The starting design is a 75-residue minibinder that lays two helices and a loop against a lipocalin-like protein from Epilithonimonas.

Target sequence: MIKFLKKIFSSRNVIVEQSLLGNWKAIEFNDQKIEKVGFIDVNLNFQKEFVEIDTKLNSFGGLVETNSSGNWNLFGSILKTNFGESSAQSEVQFLDSNTIIFTPDPFFNSETVPFSKYVRDQN

Starting binder sequence: DDDDDDGEGEEVDLSQYYSIPALEVVLAITQTLLRLVRQQPDRHSPRNRRIRRELRRRIRLGRRALVLLRARAAQ

Modelled complex:
């Protein structure tokens, strides 16, 4: 019983960070649905000690793909990210276990993407 | 070996495909990617140079389209 309750409380703390772990696909930037933005795929992959972002621009000039990695820390509902010389502080809001809003986006930040919405990538 | 874009004659008018808000997002993302690619350890590779050239081209096309769309909206 006591070990079970400890595991539940430990899982609850890990659930905040644990629920962020994995792959996330962008569906909105600045209230623009990705299909309206067109030809852009942005994926975040949160792992225990680092976060990766993969961006694909598939437009009239062909496919351009970039990948970058950084570190992250979660303090309450505030996500701090660092990608090289860039850093951001984002408010994190889970709409459900598979849908998250960042304010601003943890990579593109407040000057360029003050709001973004991601869904957990099930594939 | 930083390259200048010489892609004349095949330029696409992006104003036909985007609203102003959508184009602003595309430009912001593309400009951020250009900054990142310039900072990569392999920034001098032929692949990196081709990517940077294409990103600059897309930024130029987007800016031209944005000017055009904003002018139409002001009429």
């Amino acid at each position: 019983m006591i070990k079970f309750l400890k595991k539940i409380f430990s899982s609850r703390n890990v659930i905040v960070e644990q629920s962020l772990l994995g792959n996330w696909k962008a569906i909105e930037f600045n209230d623009q649905k990705i299909e309206k933005v067109g030809f852009i795929d942005v994926n975040l992959n949160f792992q225990k000690e680092f976060v990766e972002i993969d961006t694909k621009l598939n437009s009239f000039g062909g496919l351009v793909e970039t990948n970058s990695s950084g570190n992250w820390n979660l303090f309450g509902s505030i996500l701090k990210t660092n990608f090289g010389e860039s850093s951001a502080q984002s408010e994190v809001q889970f709409l459900d276990s598979n849908t998250i809003i960042f304010t601003p986006d943890p990579f593109f930040n407040s000057e360029t993407v003050p709001f973004s919405k991601y869904v957990r990538d099930q594939n | 070996d930083d390259d200048d874009d010489d892609g004349e004659g095949e330029e696409v008018d992006l104003s036909q495909y985007y609203s102003i808000p959508a184009l602003e997002v595309v430009l912001a993302i593309t400009q951020t990617l250009l900054r990142l690619v310039r900072q990569q350890p392999d920034r001098h590779s032929p692949r990196n140079r081709r990517i940077r050239r294409e990103l600059r081209r897309r930024i130029r096309l987007g800016r031209r389209a944005l000017v055009l769309l904003r002018a139409r909206a002001a009429q």

The binder's first helix supplies most of the contacts. Its V25, V26, I29, T32, L33 and L36 cover a largely nonpolar target surface that includes F29, V37, I40, L57, F107 and F108. From the second helix, E54, L55 and R58 meet target V64, and R58 also hydrogen-bonds to the target's 57–62 stretch. In the loop before the first helix, L14 and Y17 rest on target F60, and Y18 on target V37.

All structures and outcomes here come from computation, and no affinity has been measured. Each candidate is compared with the working design, the best one up to that point.

## Candidate 1: Y18L

If the working design acquires Y18L, which way is binding predicted to move? Probably nowhere. Leucine lies against target V37 just as the loop tyrosine does, although binder V25 loses touch with target N30. A smaller nonpolar side chain seems able to do the aromatic ring's job here. The working design keeps Y18.

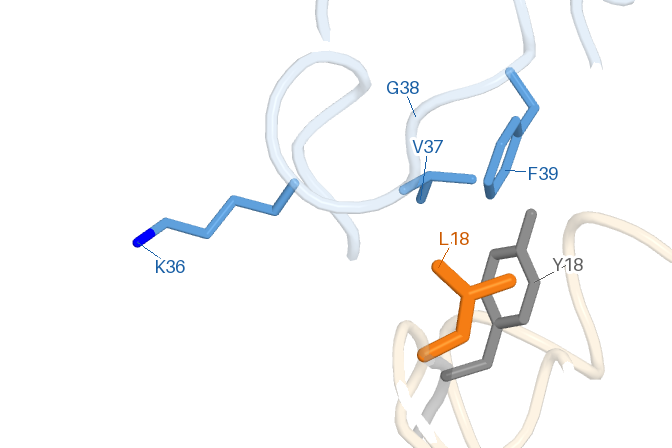
Y18L near target V37 and F39, with the old side chain in gray, the new one in orange and target residues in blue. The close-ups each come from a single predicted structure, whose polar contacts are dashed; a bond that most other predictions lack is treated as absent in the text.

## Candidate 2: E54Q

Is E54Q expected to gain affinity? No, predicted affinity is unchanged. Glutamate and glutamine have similar shapes, and both lean on target V64 from the second helix. The negative charge appears to add little, and the mutation is set aside.

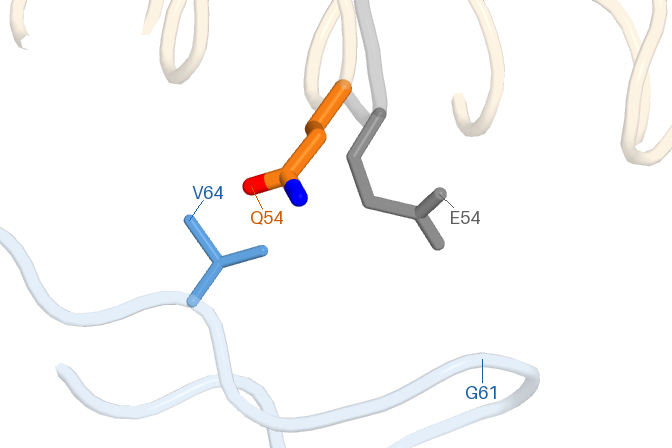
E54Q beside target G61 and V64.

## Candidate 3: Q40W

How would you characterise the modelled effect of Q40W on binding? Neutral. The binder's loop glutamine has no lasting hold on the target, whereas tryptophan reaches target T66 and N67 and hydrogen-bonds to the N67 backbone. These added contacts bring no evident benefit, so Q40 stays.

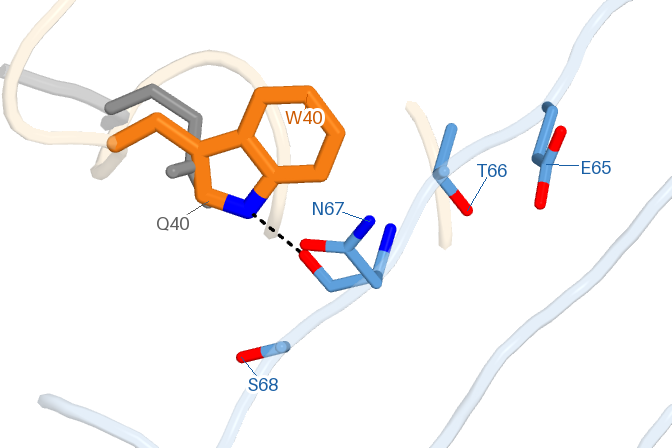
Q40W with target E65, T66, N67 and S68.

## Candidate 4: E54D

Suppose the working design takes on E54D: where does predicted binding go? It most likely stays flat. The shorter aspartate gives up target V64 and hydrogen-bonds to target S59, while binder Y18 picks up target F39 and a bond to the target's V37 backbone. As with glutamine, position 54 seems tolerant. E54 remains.

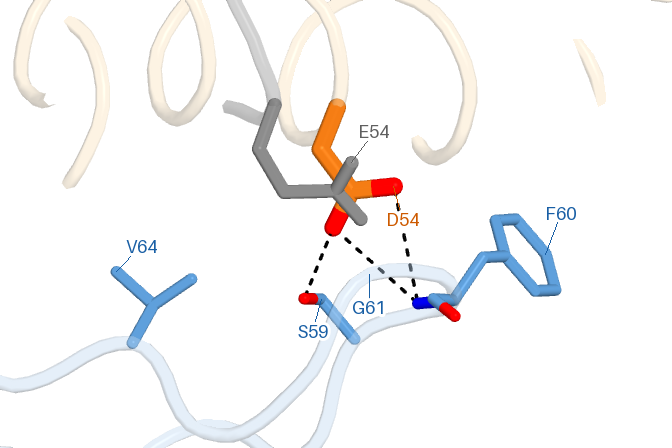
E54D among target S59, F60, G61 and V64.

## Candidate 5: A22Q

Does A22Q raise the computed affinity? No, it holds level. Alanine in the first helix only grazes target Q32, K36 and V37, while glutamine settles against Q32 and V37. Binder I51 gains target V64, but binder V25 loses target V37, so the changes may cancel. The mutation is not kept.

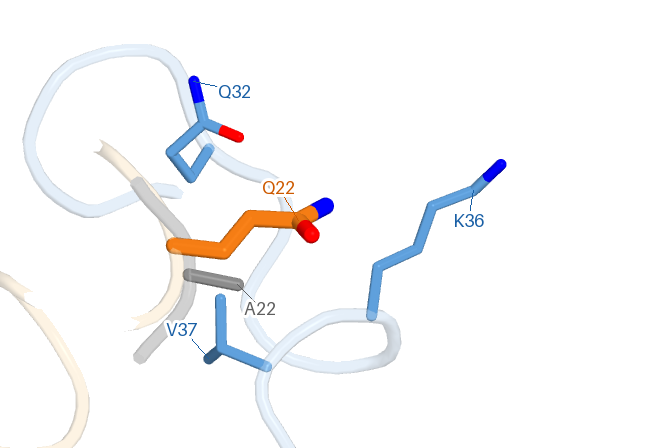
A22Q facing target Q32, K36 and V37.

## Candidate 6: R35Q

What is the predicted effect of R35Q on binding? Binding is unaltered. Neither side chain engages the target consistently from this spot on the first helix, which probably explains why the charge is dispensable. Elsewhere, binder Y18 gains a hydrogen bond to the target's V37 backbone and binder L36 leaves target F107. R35 stays.

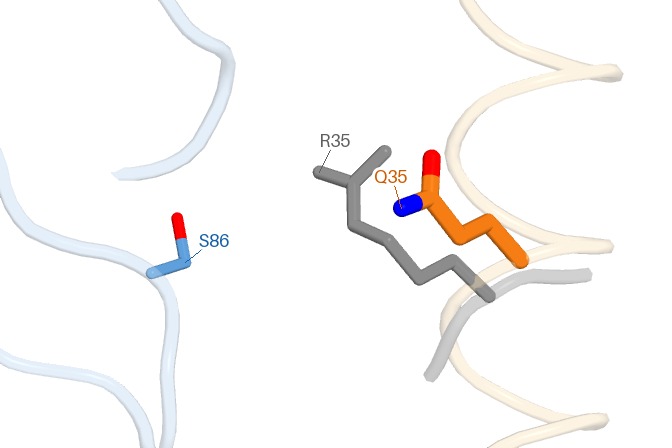
R35Q shown with target S86.

## Candidate 7: Y17W

With Y17W in the working design, which direction would modelled binding take? Upward, most likely. The loop tyrosine touches only target F60, but tryptophan spans F39, S59 and F60. Its broader ring system plausibly covers more of this aromatic patch. Binder L61 also gains target F60, while binder L14 loses it and binder V25 loses target N30 and V37. Y17W joins the working design.

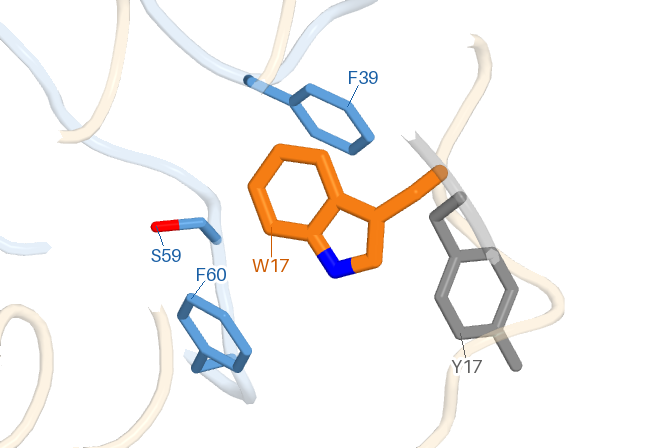
Y17W against target F39, S59 and F60.

## Candidate 8: V25T

Is V25T a gain-of-affinity mutation in the predictions? No, it reduces predicted affinity. Valine in the first helix sits against target F29, whereas threonine merely brushes F29 and its neighbours. Swapping a methyl for a hydroxyl probably weakens a useful nonpolar contact, with no hydrogen bond in return. A new contact between binder V37 and target T66 does not make up for it, and V25 is retained.

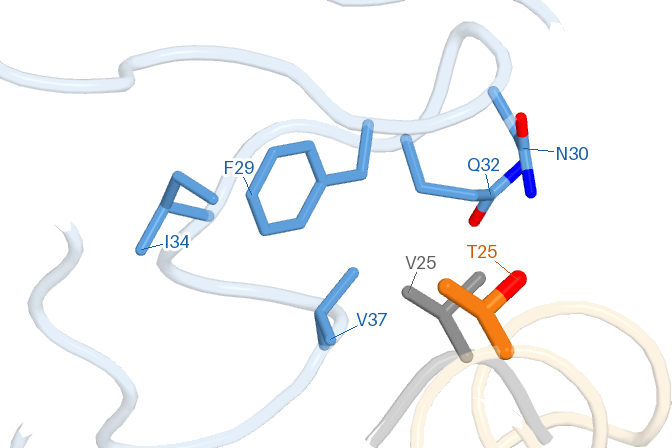
V25T near target F29, N30, Q32 and V37.

## Candidate 9: A22G

How does A22G bear on computed binding? Favourably: it improves. Alanine only skims target Q32, and glycine only skims Q32 and V37. Binder V25 gains target Q32, while binder R58 loses its bond to the target's L57 backbone. Removing the methyl may let the helix settle differently, but glycine usually destabilises helices and the much larger glutamine was tolerated, so the cause is unclear. A22G is carried forward with Y17W.

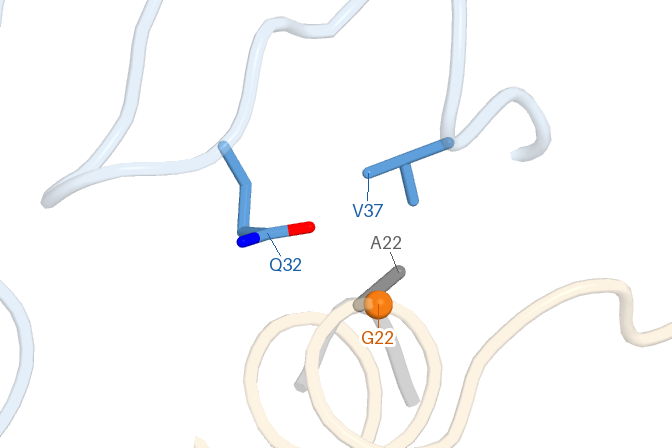
A22G beside target Q32 and V37.

## Candidate 10: R58K

If R58K is added, where is binding expected to head? Most likely up. Both residues reach from the second helix to target V64 and hydrogen-bond to the backbone of target S59, G61 and G62. Lysine trades contact with target F60 for target L57. Binder R57 gains a bond to the target's G61 backbone, and binder L33 loses target F107. Lysine's compact charged tip may fit this loop more neatly than arginine's broad one. The working design now carries Y17W + A22G + R58K.

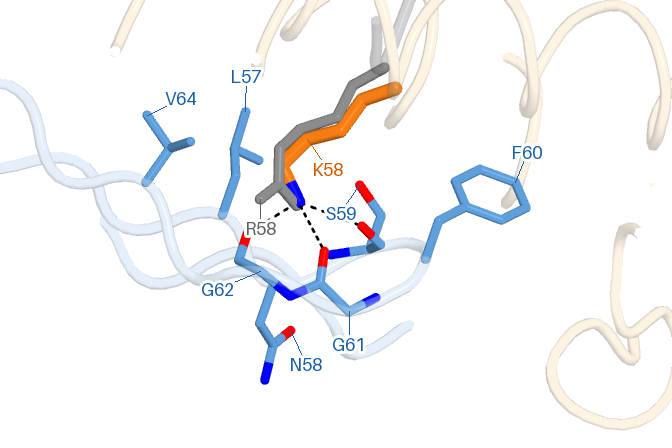
R58K with target L57, S59, F60, G61, G62 and V64.

## Candidate 11: L33D

Does L33D increase predicted affinity? No, it stays about the same. Leucine in the first helix contacts target T55, L57 and F108. Aspartate keeps only T55 of these but hydrogen-bonds to target T66. Binder V37 also reaches T66, and binder Q39 bonds to the target's E85 backbone. These gains may offset the lost nonpolar contact. L33 stays.

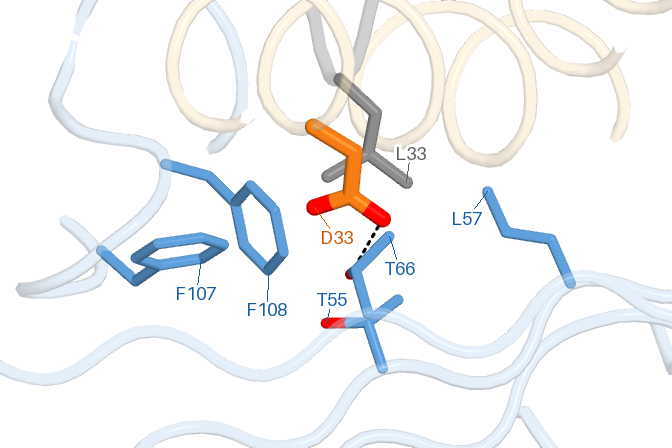
L33D among target T55, L57, T66 and F108.

## Candidate 12: V25I

How would you describe the modelled effect of V25I on binding? Neutral. Isoleucine preserves valine's contacts with target F29 and Q32 and adds N30. Taken with the threonine result, this suggests that nonpolar character matters here more than extra size. The working design keeps valine.

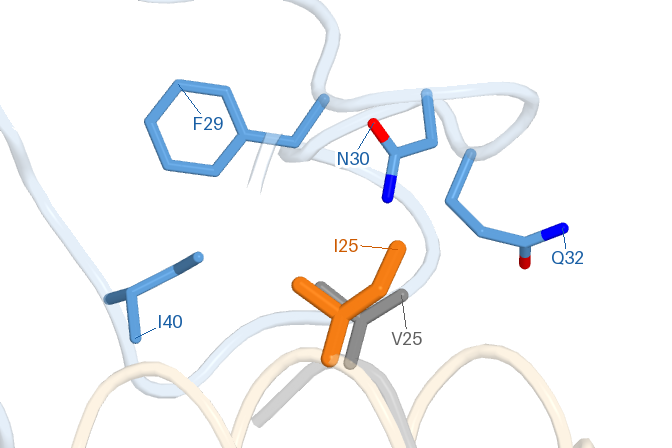
V25I next to target F29, N30, Q32 and I40.

## Candidate 13: G62S

Given G62S, which way would predicted binding shift? Probably neither way. In the binder's second helix, glycine and serine alike make only glancing contact with target F60, and the new hydroxyl finds no partner on the target. The mutation is dropped.

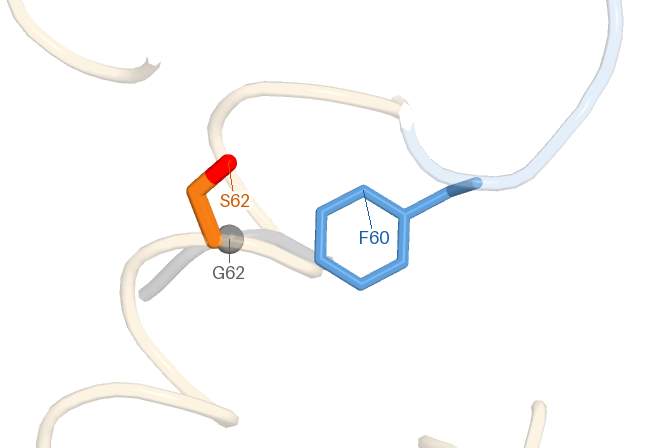
G62S near target F60.

## Candidate 14: Q40S

Is Q40S expected to improve affinity? No, the prediction is unchanged. By now binder Q40 hydrogen-bonds to target S68, and the shorter serine loses that bond without forming a stable alternative. An exposed hydrogen bond competes with water, which may be why it counts for little. Q40 remains.

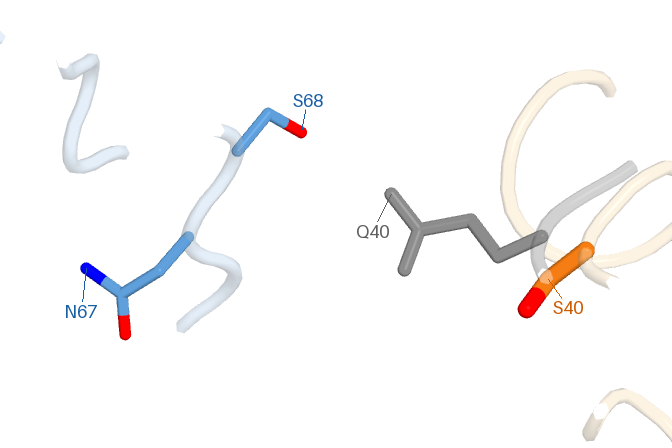
Q40S with target N67 and S68.

## Candidate 15: A65E

What does A65E do to computed binding? It leaves it essentially unaltered. Both residues touch target F60 from the second helix. Binder W17 loses target S59 and F60, and binder Y18 gains target F39 as binder Q16 loses it. The contacts do not explain why loosening W17 costs so little. A65 stays.

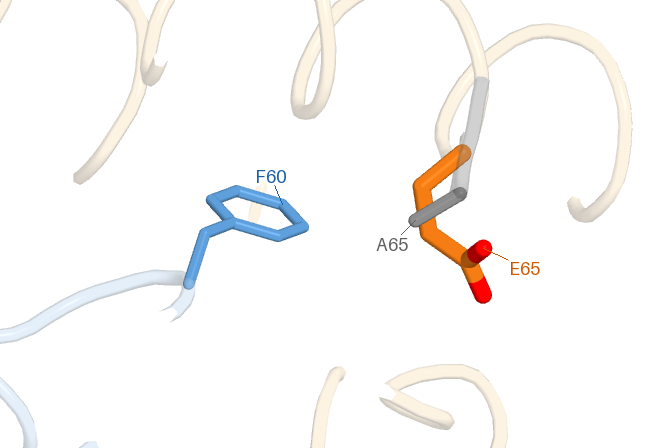
A65E beside target F60.

## Candidate 16: A28Q

Were the working design to acquire A28Q, how would modelled binding move? It would most likely hold steady. Alanine in the first helix just brushes target T112, and glutamine is similarly loose against N30 and T112. Binder Q16 loses target F39. The position seems too peripheral to reward a longer side chain, and alanine is kept.

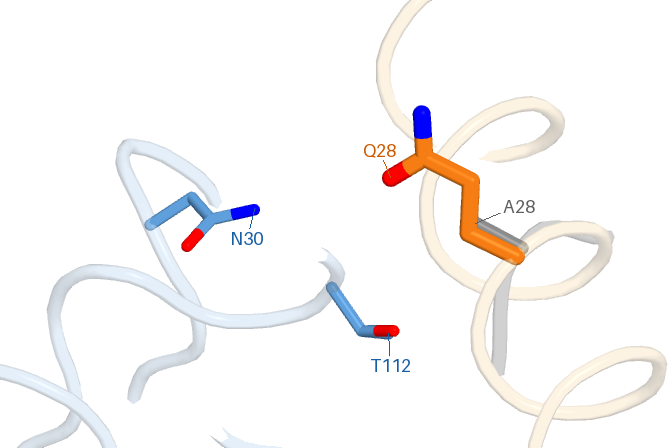
A28Q near target N30 and T112.

## Candidate 17: L33Q

Is affinity predicted to rise with L33Q? No, it is much the same. Glutamine keeps leucine's contacts with target T55, L57 and F108 and adds hydrogen bonds to T55 and T66, while binder K58 loses target L57. As with aspartate, the target's threonines seem to accommodate a polar group without favoring it. Leucine remains.

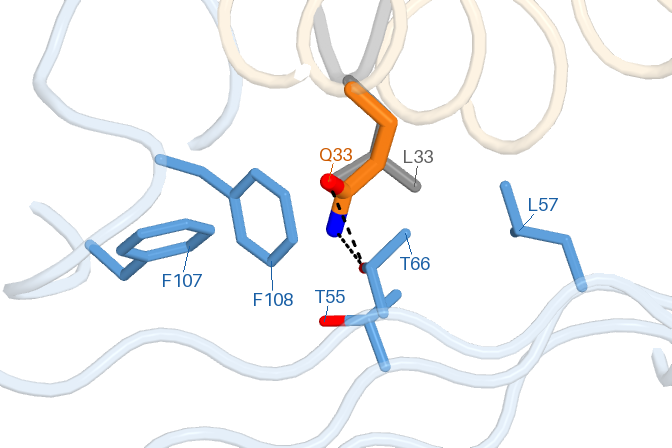
L33Q among target T55, L57, T66 and F108.

## Candidate 18: Q16Y

How would you characterise the predicted effect of Q16Y on binding? Neutral. The loop glutamine rests on target F39, whereas tyrosine meets target Q32. Binder W17 also moves to Q32, leaving target S59 and F60. Binder V12 and L14 gain target K36 and V37 respectively, and binder V26 loses target I40. The loop appears to find a different but comparable arrangement, and the mutation is not adopted.

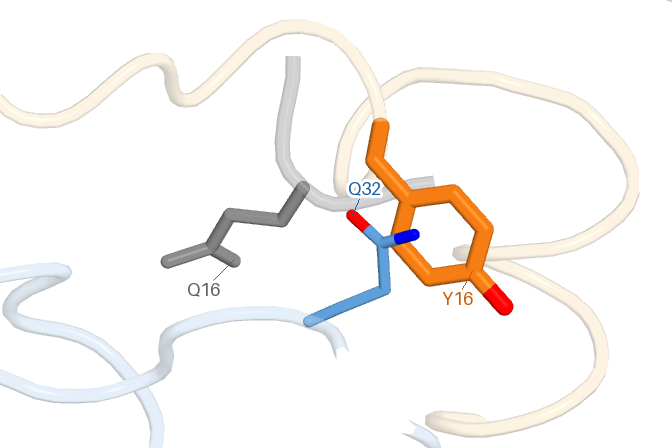
Q16Y near target Q32, with the old binder laid onto the new pose.

## The resulting design

The best design overall carries Y17W + A22G + R58K. It is predicted to bind far better than the starting design, and its interface is modelled with confidence.

Final binder sequence: DDDDDDGEGEEVDLSQWYSIPGLEVVLAITQTLLRLVRQQPDRHSPRNRRIRRELRRKIRLGRRALVLLRARAAQ

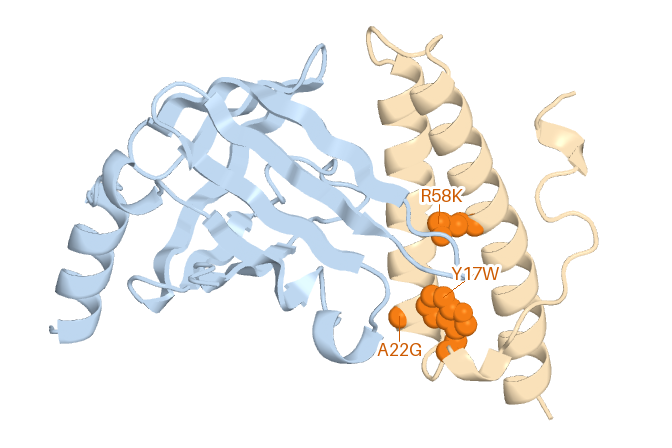
The whole final complex, with the target in pale blue, the binder in pale orange and the side chains that differ from the start as orange spheres.

## What this target wants

The predictions favor a largely nonpolar first helix, with binder V25, V26, I29, L33 and L36 covering target F29, I40, L57, F107 and F108. Position 25 suits valine or isoleucine, while position 33, within reach of target T55 and T66, also accepts aspartate or glutamine. Glycine is preferred at position 22, for uncertain reasons.

Around the target's F60 loop, they favor a large aromatic, tryptophan, at binder position 17, spanning target F39 and F60. At binder position 58 they favor lysine, whose chain lies against target L57 and V64 while it hydrogen-bonds to the loop's backbone.

The change to avoid is a polar side chain such as threonine at binder position 25, facing target F29. The mutations tried at binder positions 16, 18, 28, 35, 40, 54, 62 and 65 leave predicted binding about level, even when they add contacts, so a new contact or hydrogen bond is not enough reason to expect a gain.